The binder covered a largely helical surface of a phage tail assembly chaperone, where exposed leucines and phenylalanines lay between polar, charged loops. Everything said here about structures and binding comes from computed predictions, not from measurement.

Target sequence: MNLNELRAAGGFIESALVRKEITWTRVPAGRKKAVSDTFQVFVRRNSFGAVERLFSAEGDQQSRNARYLAECIRLGETGEESLTYEQAYDLDPALGFLLLQAVGEVNRVEDAEKN

Starting binder, a 71-residue minibinder: SEAALRKRVDDLIFEINVLIQQRFPEKKTRSKAYKQMEKAQAKAENLEDKIKGLEELLAELERIAAAIEAQ

In silico complex, binder last:
């Protein structure tokens, strides 16, 4: 195995995105009736170094969840838009939670085949 | 401080999510665990309450994961 063979075998994280469907239900401010939206987001896999930084957050004052979302979530019709850390930090809590689940599913090694 | 409590909540959510994805092999079991996490957060009246609920859930999910792995 050499570097070219490793790259051809997929040994490095590519920019390839996994499409995930999200259904977000909420009650808008000042309303009683719930609103549901179903839409697609795109999820990027974490590299070894990105994972290590997420787990090595000792002394880090940033939200690990917001960094995780900013790294992995892509928006737009083809996944061309990213979130900044601040945008991810400011997400609606329920939406943020749904996105965390989607990112976790894509980055779960045993479930990679489903995507 | 409020910042420290928010950080603790964030860390607990991060740790629970990692545990679910790495140690719960069946999709329906993961979905159930996520429902439990959603409920624990929704029923909390403040940040300290939320931390207690999430800590209890983490301990319970660790027990469930260990039981699955013992099979």
């Amino acid at each position: 195995m050499n570097l070219n063979e490793l790259r051809a075998a997929g040994g490095f994280i590519e920019s390839a995105l996994v499409r995930k469907e999200i259904t977000w239900t909420r009650v808008p401010a000042g309303r009683k009736k719930a609103v549901s939206d179903t839409f697609q987001v795109f999820v990027r896999r974490n590299s070894f170094g990105a994972v290590e930084r997420l787990f090595s957050a000792e002394g880090d004052q940033q939200s690990r969840n917001a960094r995780y979302l900013a790294e992995c979530i892509r928006l737009g019709e083809t996944g061309e838009e990213s979130l900044t850390y601040e945008q991810a930090y400011d997400l609606d809590p329920a939406l943020g939670f749904l996105l965390l689940q989607a990112v976790g599913e894509v980055n779960r090694v045993e479930d990679a085949e489903k995507n | 401080s409020e910042a420290a409590l928010r950080k603790r909540v964030d860390d607990l959510i991060f740790e629970i999510n990692v545990l679910i994805q790495q140690r719960f092999p069946e999709k329906k079991t993961r979905s159930k665990a996520y429902k439990q996490m959603e409920k624990a957060q929704a029923k909390a009246e403040n940040l300290e309450d939320k931390i207690k609920g999430l800590e209890e859930l983490l301990a319970e999910l660790e027990r469930i994961a260990a039981a699955i792995e013992a099979q």

The binder's first helix ran from the target's D60 to N65 stretch, past its L54 and F55, toward its R108. The second helix lay against target F97, Q101 and R108.

## Trial 1: position 18

Substituting V to F at position 18 was predicted to improve binding. Both side chains rested on target F55 from the first helix, but the aromatic ring probably covered it more fully. Binder Q21 also gained hydrogen bonds to target Y68 and the N107 backbone, while leaving E105. This variant became the running best.

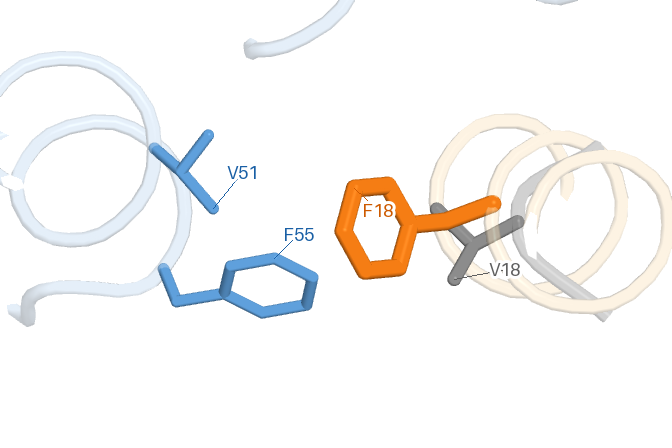
V to F at position 18, with the old side chain gray, the new one orange, and target V51 and F55 blue. Dashes in these pictures mark polar contacts in a single prediction; only those that persist from model to model count as bonds in the text.

## Trial 2: positions 7 and 30

Together, K to R at position 7 and R to Q at position 30 were predicted to impair binding severely. Binder K7 had hydrogen-bonded to the target's Q62 backbone, and binder R30 had formed a salt bridge with target E105. The variant could not be placed reliably, and neither substitution could be blamed alone.

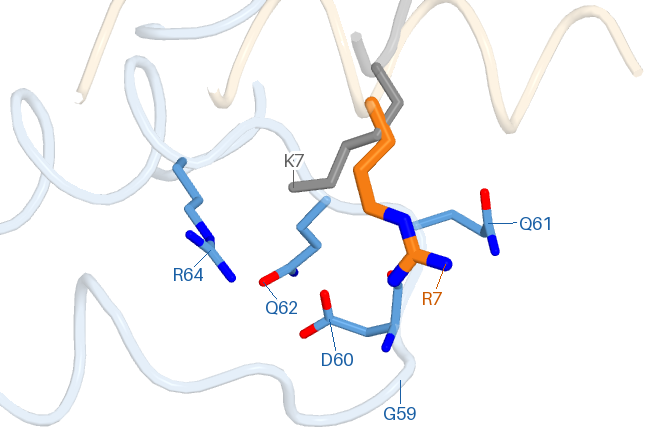
K to R at position 7, beside target D60, Q62 and R64.

## Trial 3: position 14

Predicted binding fell sharply with F to V at position 14. This first-helix phenylalanine had nestled among target L54, F55, R64 and Y68. No dependable binding arrangement emerged with valine, which was probably too short to fill that space.

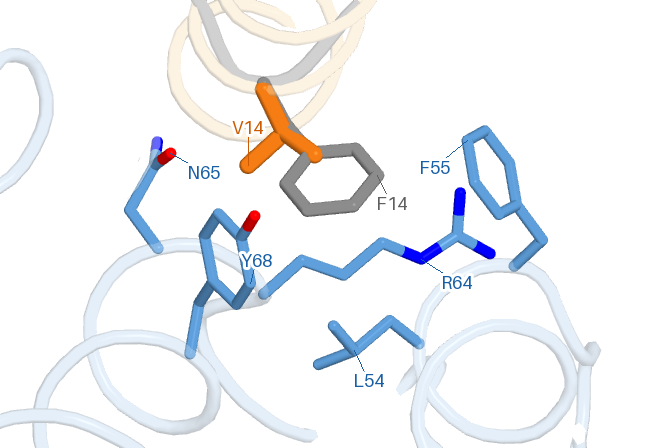
F to V at position 14, overlaid on the earlier design's pose among target L54, F55, R64 and Y68.

## Trial 4: positions 14 and 25

Combining F to Y at position 14 with P to D at position 25 greatly impaired predicted binding. The complex became uncertain. Tyrosine may have buried a hydroxyl near target L54 and F55, while aspartate put a negative charge where the binder's loop proline had touched target D111. Either could have been responsible.

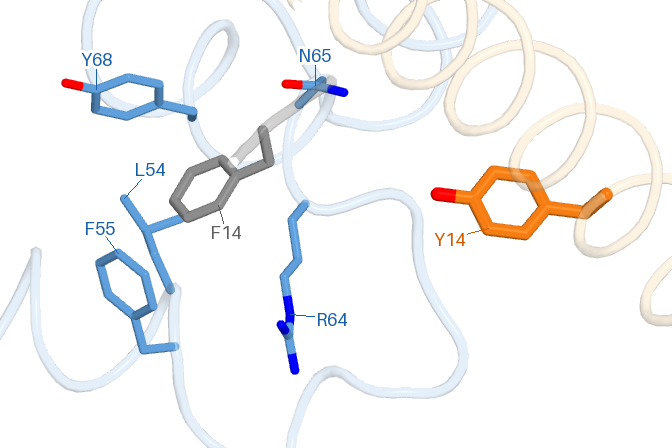
F to Y at position 14, superimposed on the earlier design's pose near target L54, F55 and Y68.

## Trial 5: position 34

The substitution Y to I at position 34 was predicted to impair binding heavily. From the second helix, tyrosine had lain against target F97 and Q101 and hydrogen-bonded to E105. Isoleucine, shorter and without a hydroxyl, presumably could not span that surface, and the binder's placement was left in doubt.

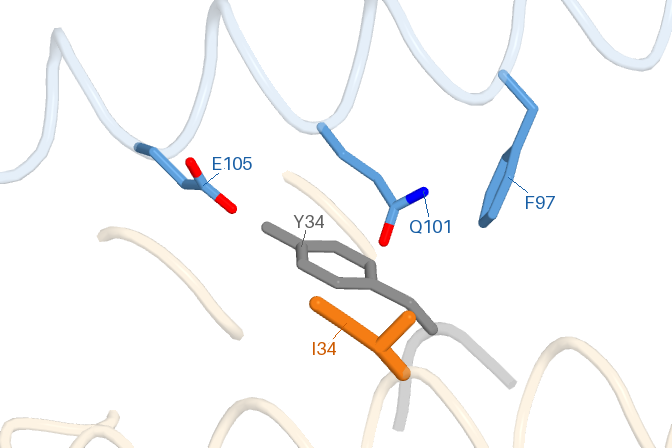
Y to I at position 34, with target F97, Q101 and E105.

## Trial 6: position 7

With K to Y at position 7, modelled binding was far weaker. Lysine had touched target D60 and bonded to the Q62 backbone, whereas tyrosine bonded to the Q61 backbone and leaned on Q61 and Q62. Farther along, binder Q21 lost target Y68 and N107, suggesting that the bulky ring disturbed the helix's seating.

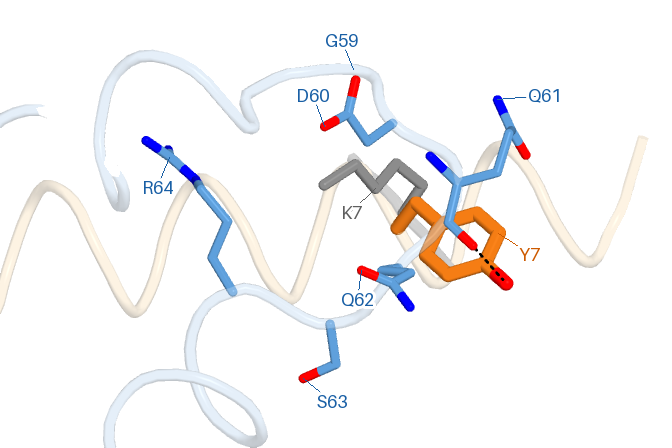
K to Y at position 7, alongside target D60, Q61 and Q62.

## Trial 7: positions 17 and 18

The pair N to A at position 17 and F to Y at position 18 was predicted to improve binding. Asparagine had only grazed target N65, F97 and L100; alanine, which favors helices, settled against L100. Tyrosine kept the contact with target F55, and binder E38 gained one with target F97. The two effects could not be separated, and both substitutions entered the running best.

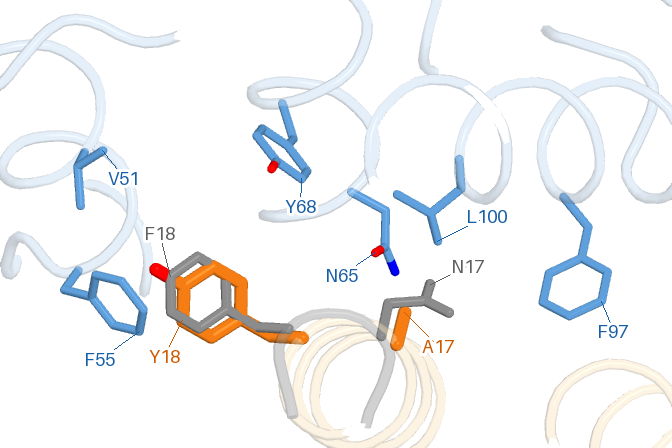
N to A at position 17 and F to Y at position 18, with target F55, N65, F97 and L100.

## Trial 8: position 7

Changing K to H at position 7 strongly impaired predicted binding. Lysine had donated hydrogen bonds to the target backbone at G59 and Q62, while histidine gave no trustworthy complex. A slender, flexible chain ending in an amine seemed to suit this loop, despite the positive charge of target R64 nearby.

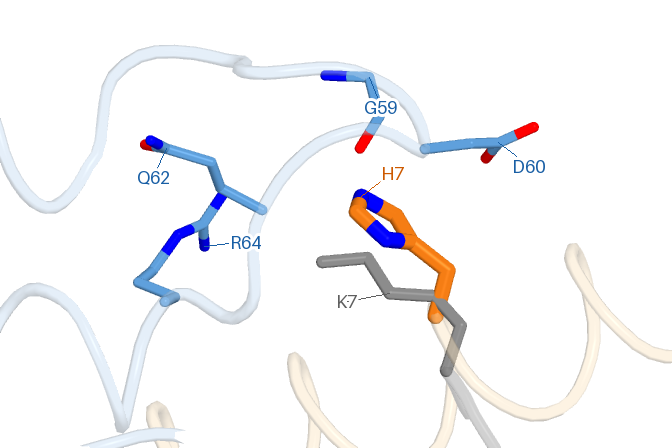
K to H at position 7, near target G59, D60, Q62 and R64.

## Trial 9: position 11

A large loss of predicted binding followed D to T at position 11. The first-helix aspartate had made a salt bridge with target R64. Neutral threonine could not replace that charge pairing, which may explain why the binder found no well-defined position.

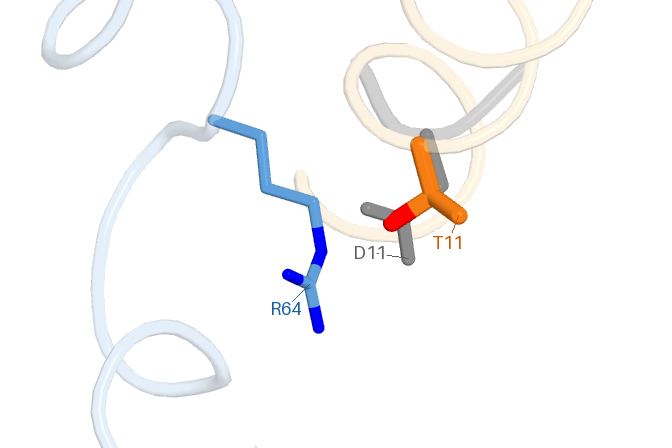
D to T at position 11, opposite target R64.

## Trial 10: position 30

The charge reversal R to E at position 30 was predicted to impair binding drastically. This second-helix arginine had paired with target E105 and rested against R108 despite their like charges. The variant's placement was unreliable, plausibly because attraction to target E105 had turned into repulsion.

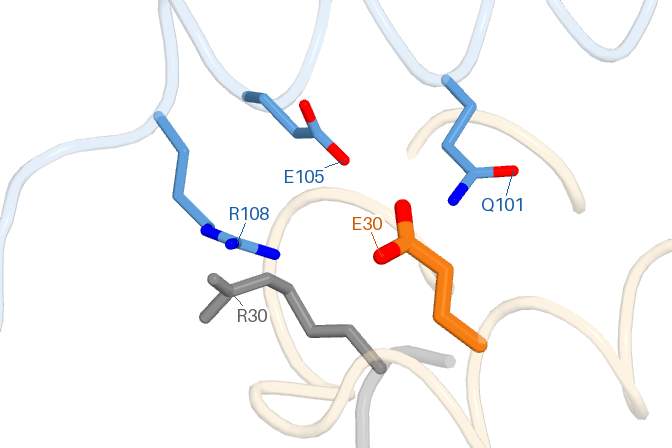
R to E at position 30, with target Q101, E105 and R108.

## Trial 11: position 10

Computed binding suffered greatly from D to Q at position 10. Aspartate had hydrogen-bonded to target S63, N65 and the R64 backbone, at the start of a target helix where a negative charge is generally welcome. Longer, neutral glutamine probably could not reproduce this network, and no convincing complex was obtained.

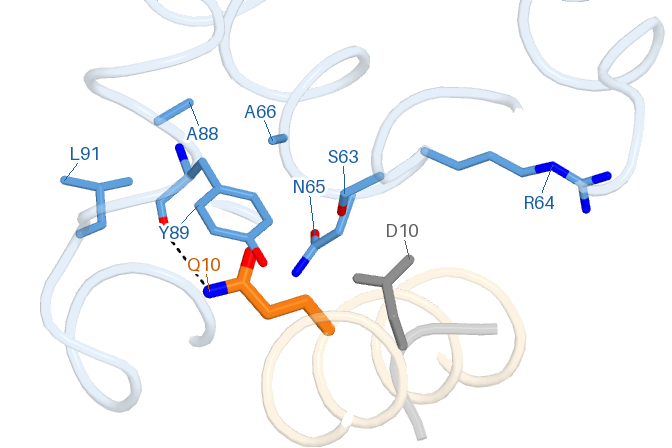
D to Q at position 10, beside target S63, R64 and N65.

## Trial 12: position 21

Substituting Q to Y at position 21 was predicted to impair binding by a wide margin. Tyrosine kept the hydrogen bond to target Y68 and the contact with G104, but lost N107 and traded packing against R108 for a backbone hydrogen bond. Binder Y34 also came away from target F97. The ring may have been too bulky for this end of the first helix.

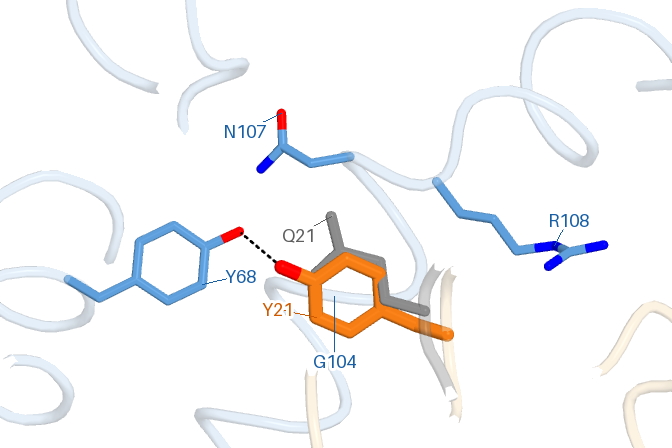
Q to Y at position 21, among target Y68, G104, N107 and R108.

## Trial 13: position 14

F to H at position 14 left predicted binding much poorer. Phenylalanine had contacted target L54, F55, R64, N65 and Y68, but the histidine variant had no reliable fit. A smaller, more polar ring apparently could not satisfy this partly hydrophobic site.

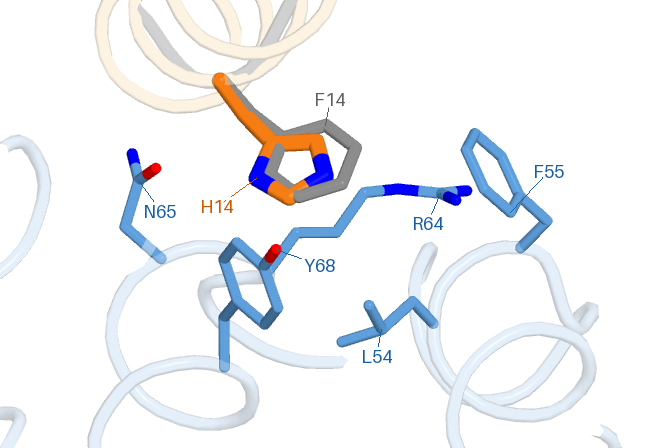
F to H at position 14, laid onto the earlier design's pose with target L54, F55, R64, N65 and Y68.

## Trial 14: position 37

M to L at position 37 was predicted to impair binding, though less than the preceding substitution. Both residues met target F97 from the second helix, so the contacts did not explain the difference. Unbranched methionine may have adapted better to the ring.

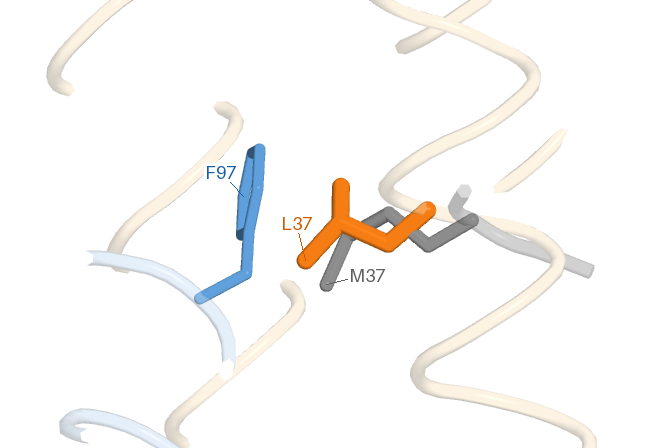
M to L at position 37, against target F97.

## Trial 15: position 38

Introducing E to P at position 38 severely impaired modelled binding. Proline still touched target F97, but contacts shifted elsewhere: binder I13 gained target N65 and F97, while binder A17 and Y34 lost target L100 and F97, respectively. Proline lacks a backbone amide hydrogen and probably distorted the second helix.

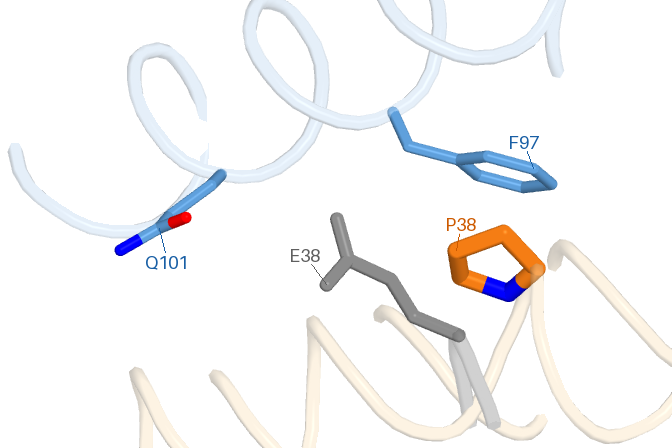
E to P at position 38, near target F97 and Q101.

## Trial 16: position 34

Predicted binding dropped steeply with Y to N at position 34. Asparagine touched target F97 and Q101 as tyrosine had, so no lost partner accounted for the result. Since isoleucine had also fared badly, the broad aromatic surface was likely what mattered.

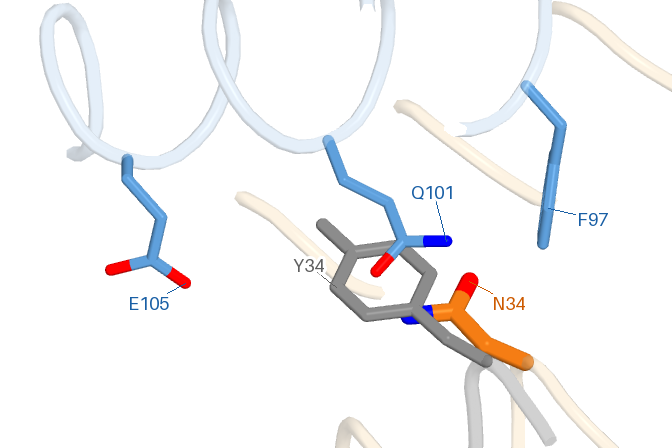
Y to N at position 34, beside target F97, Q101 and E105.

## Trial 17: position 41

Q to Y at position 41 was predicted to improve binding. Glutamine had made no lasting contact, whereas tyrosine reached target P93 and F97, probably extending the second helix's hydrophobic footprint. Binder I13 also gained target F97, although binder F14 and Q21 lost target Y68, with Q21 now bonding to target E105. The substitution joined the running best.

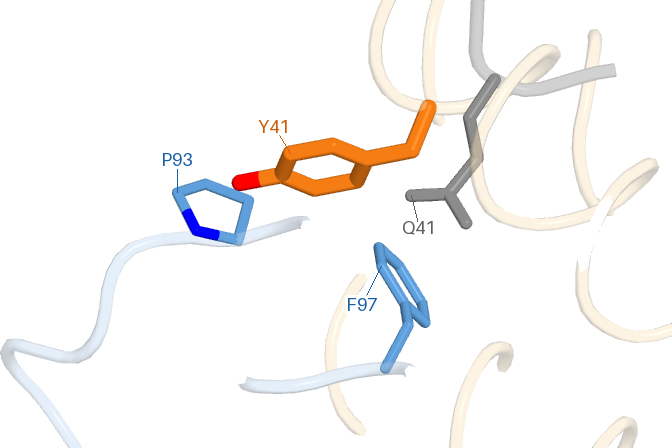
Q to Y at position 41, with target P93 and F97.

## Trial 18: position 13

Changing I to K at position 13 was predicted to impair binding greatly. Isoleucine had sat against target N65 and F97; lysine kept F97 and met N65 through a backbone hydrogen bond. Binder Q21 regained target Y68, but binder D10 lost its hydrogen bonds to target S63, R64 and N65. The new positive charge may have disrupted that neighboring network.

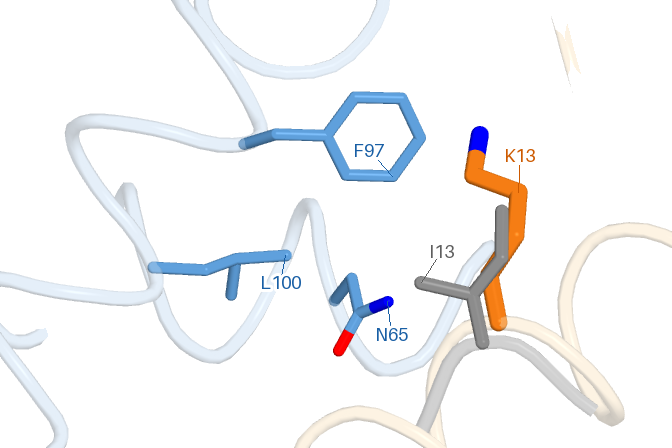
I to K at position 13, near target N65, F97 and L100.

## The best design and the target's preferences

The best design came from trial 17 and was predicted to bind far better than the start. It carried N to A at position 17, V to Y at position 18 (by way of F), and Q to Y at position 41.

Final sequence: SEAALRKRVDDLIFEIAYLIQQRFPEKKTRSKAYKQMEKAYAKAENLEDKIKGLEELLAELERIAAAIEAQ

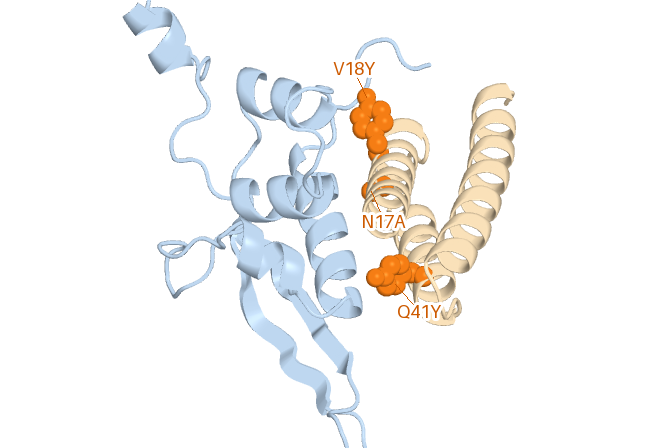
The whole final complex, with the target pale blue, the binder pale orange, and side chains that differ from the start as orange spheres.

The predictions favored a binder with an aromatic, hydrophobic center: F14 and Y18 over the target's L54 and F55 patch, Y34 against target Q101, and I13, M37 and Y41 around target F97. A small alanine at position 17 fitted against target L100, although it was never tested alone.

Around that center, they favored specific polar side chains on the binder: lysine at 7 for the target's loop backbone, aspartate at 10 for target S63 to N65, aspartate at 11 for target R64, and glutamine at 21 and arginine at 30 near target E105. They disfavored smaller or more polar replacements at binder positions 14 and 34, rings at 7 and 21, loss of the acids at 10 and 11, a negative charge at 30, lysine at 13, leucine at 37, and proline at 38 within the second helix.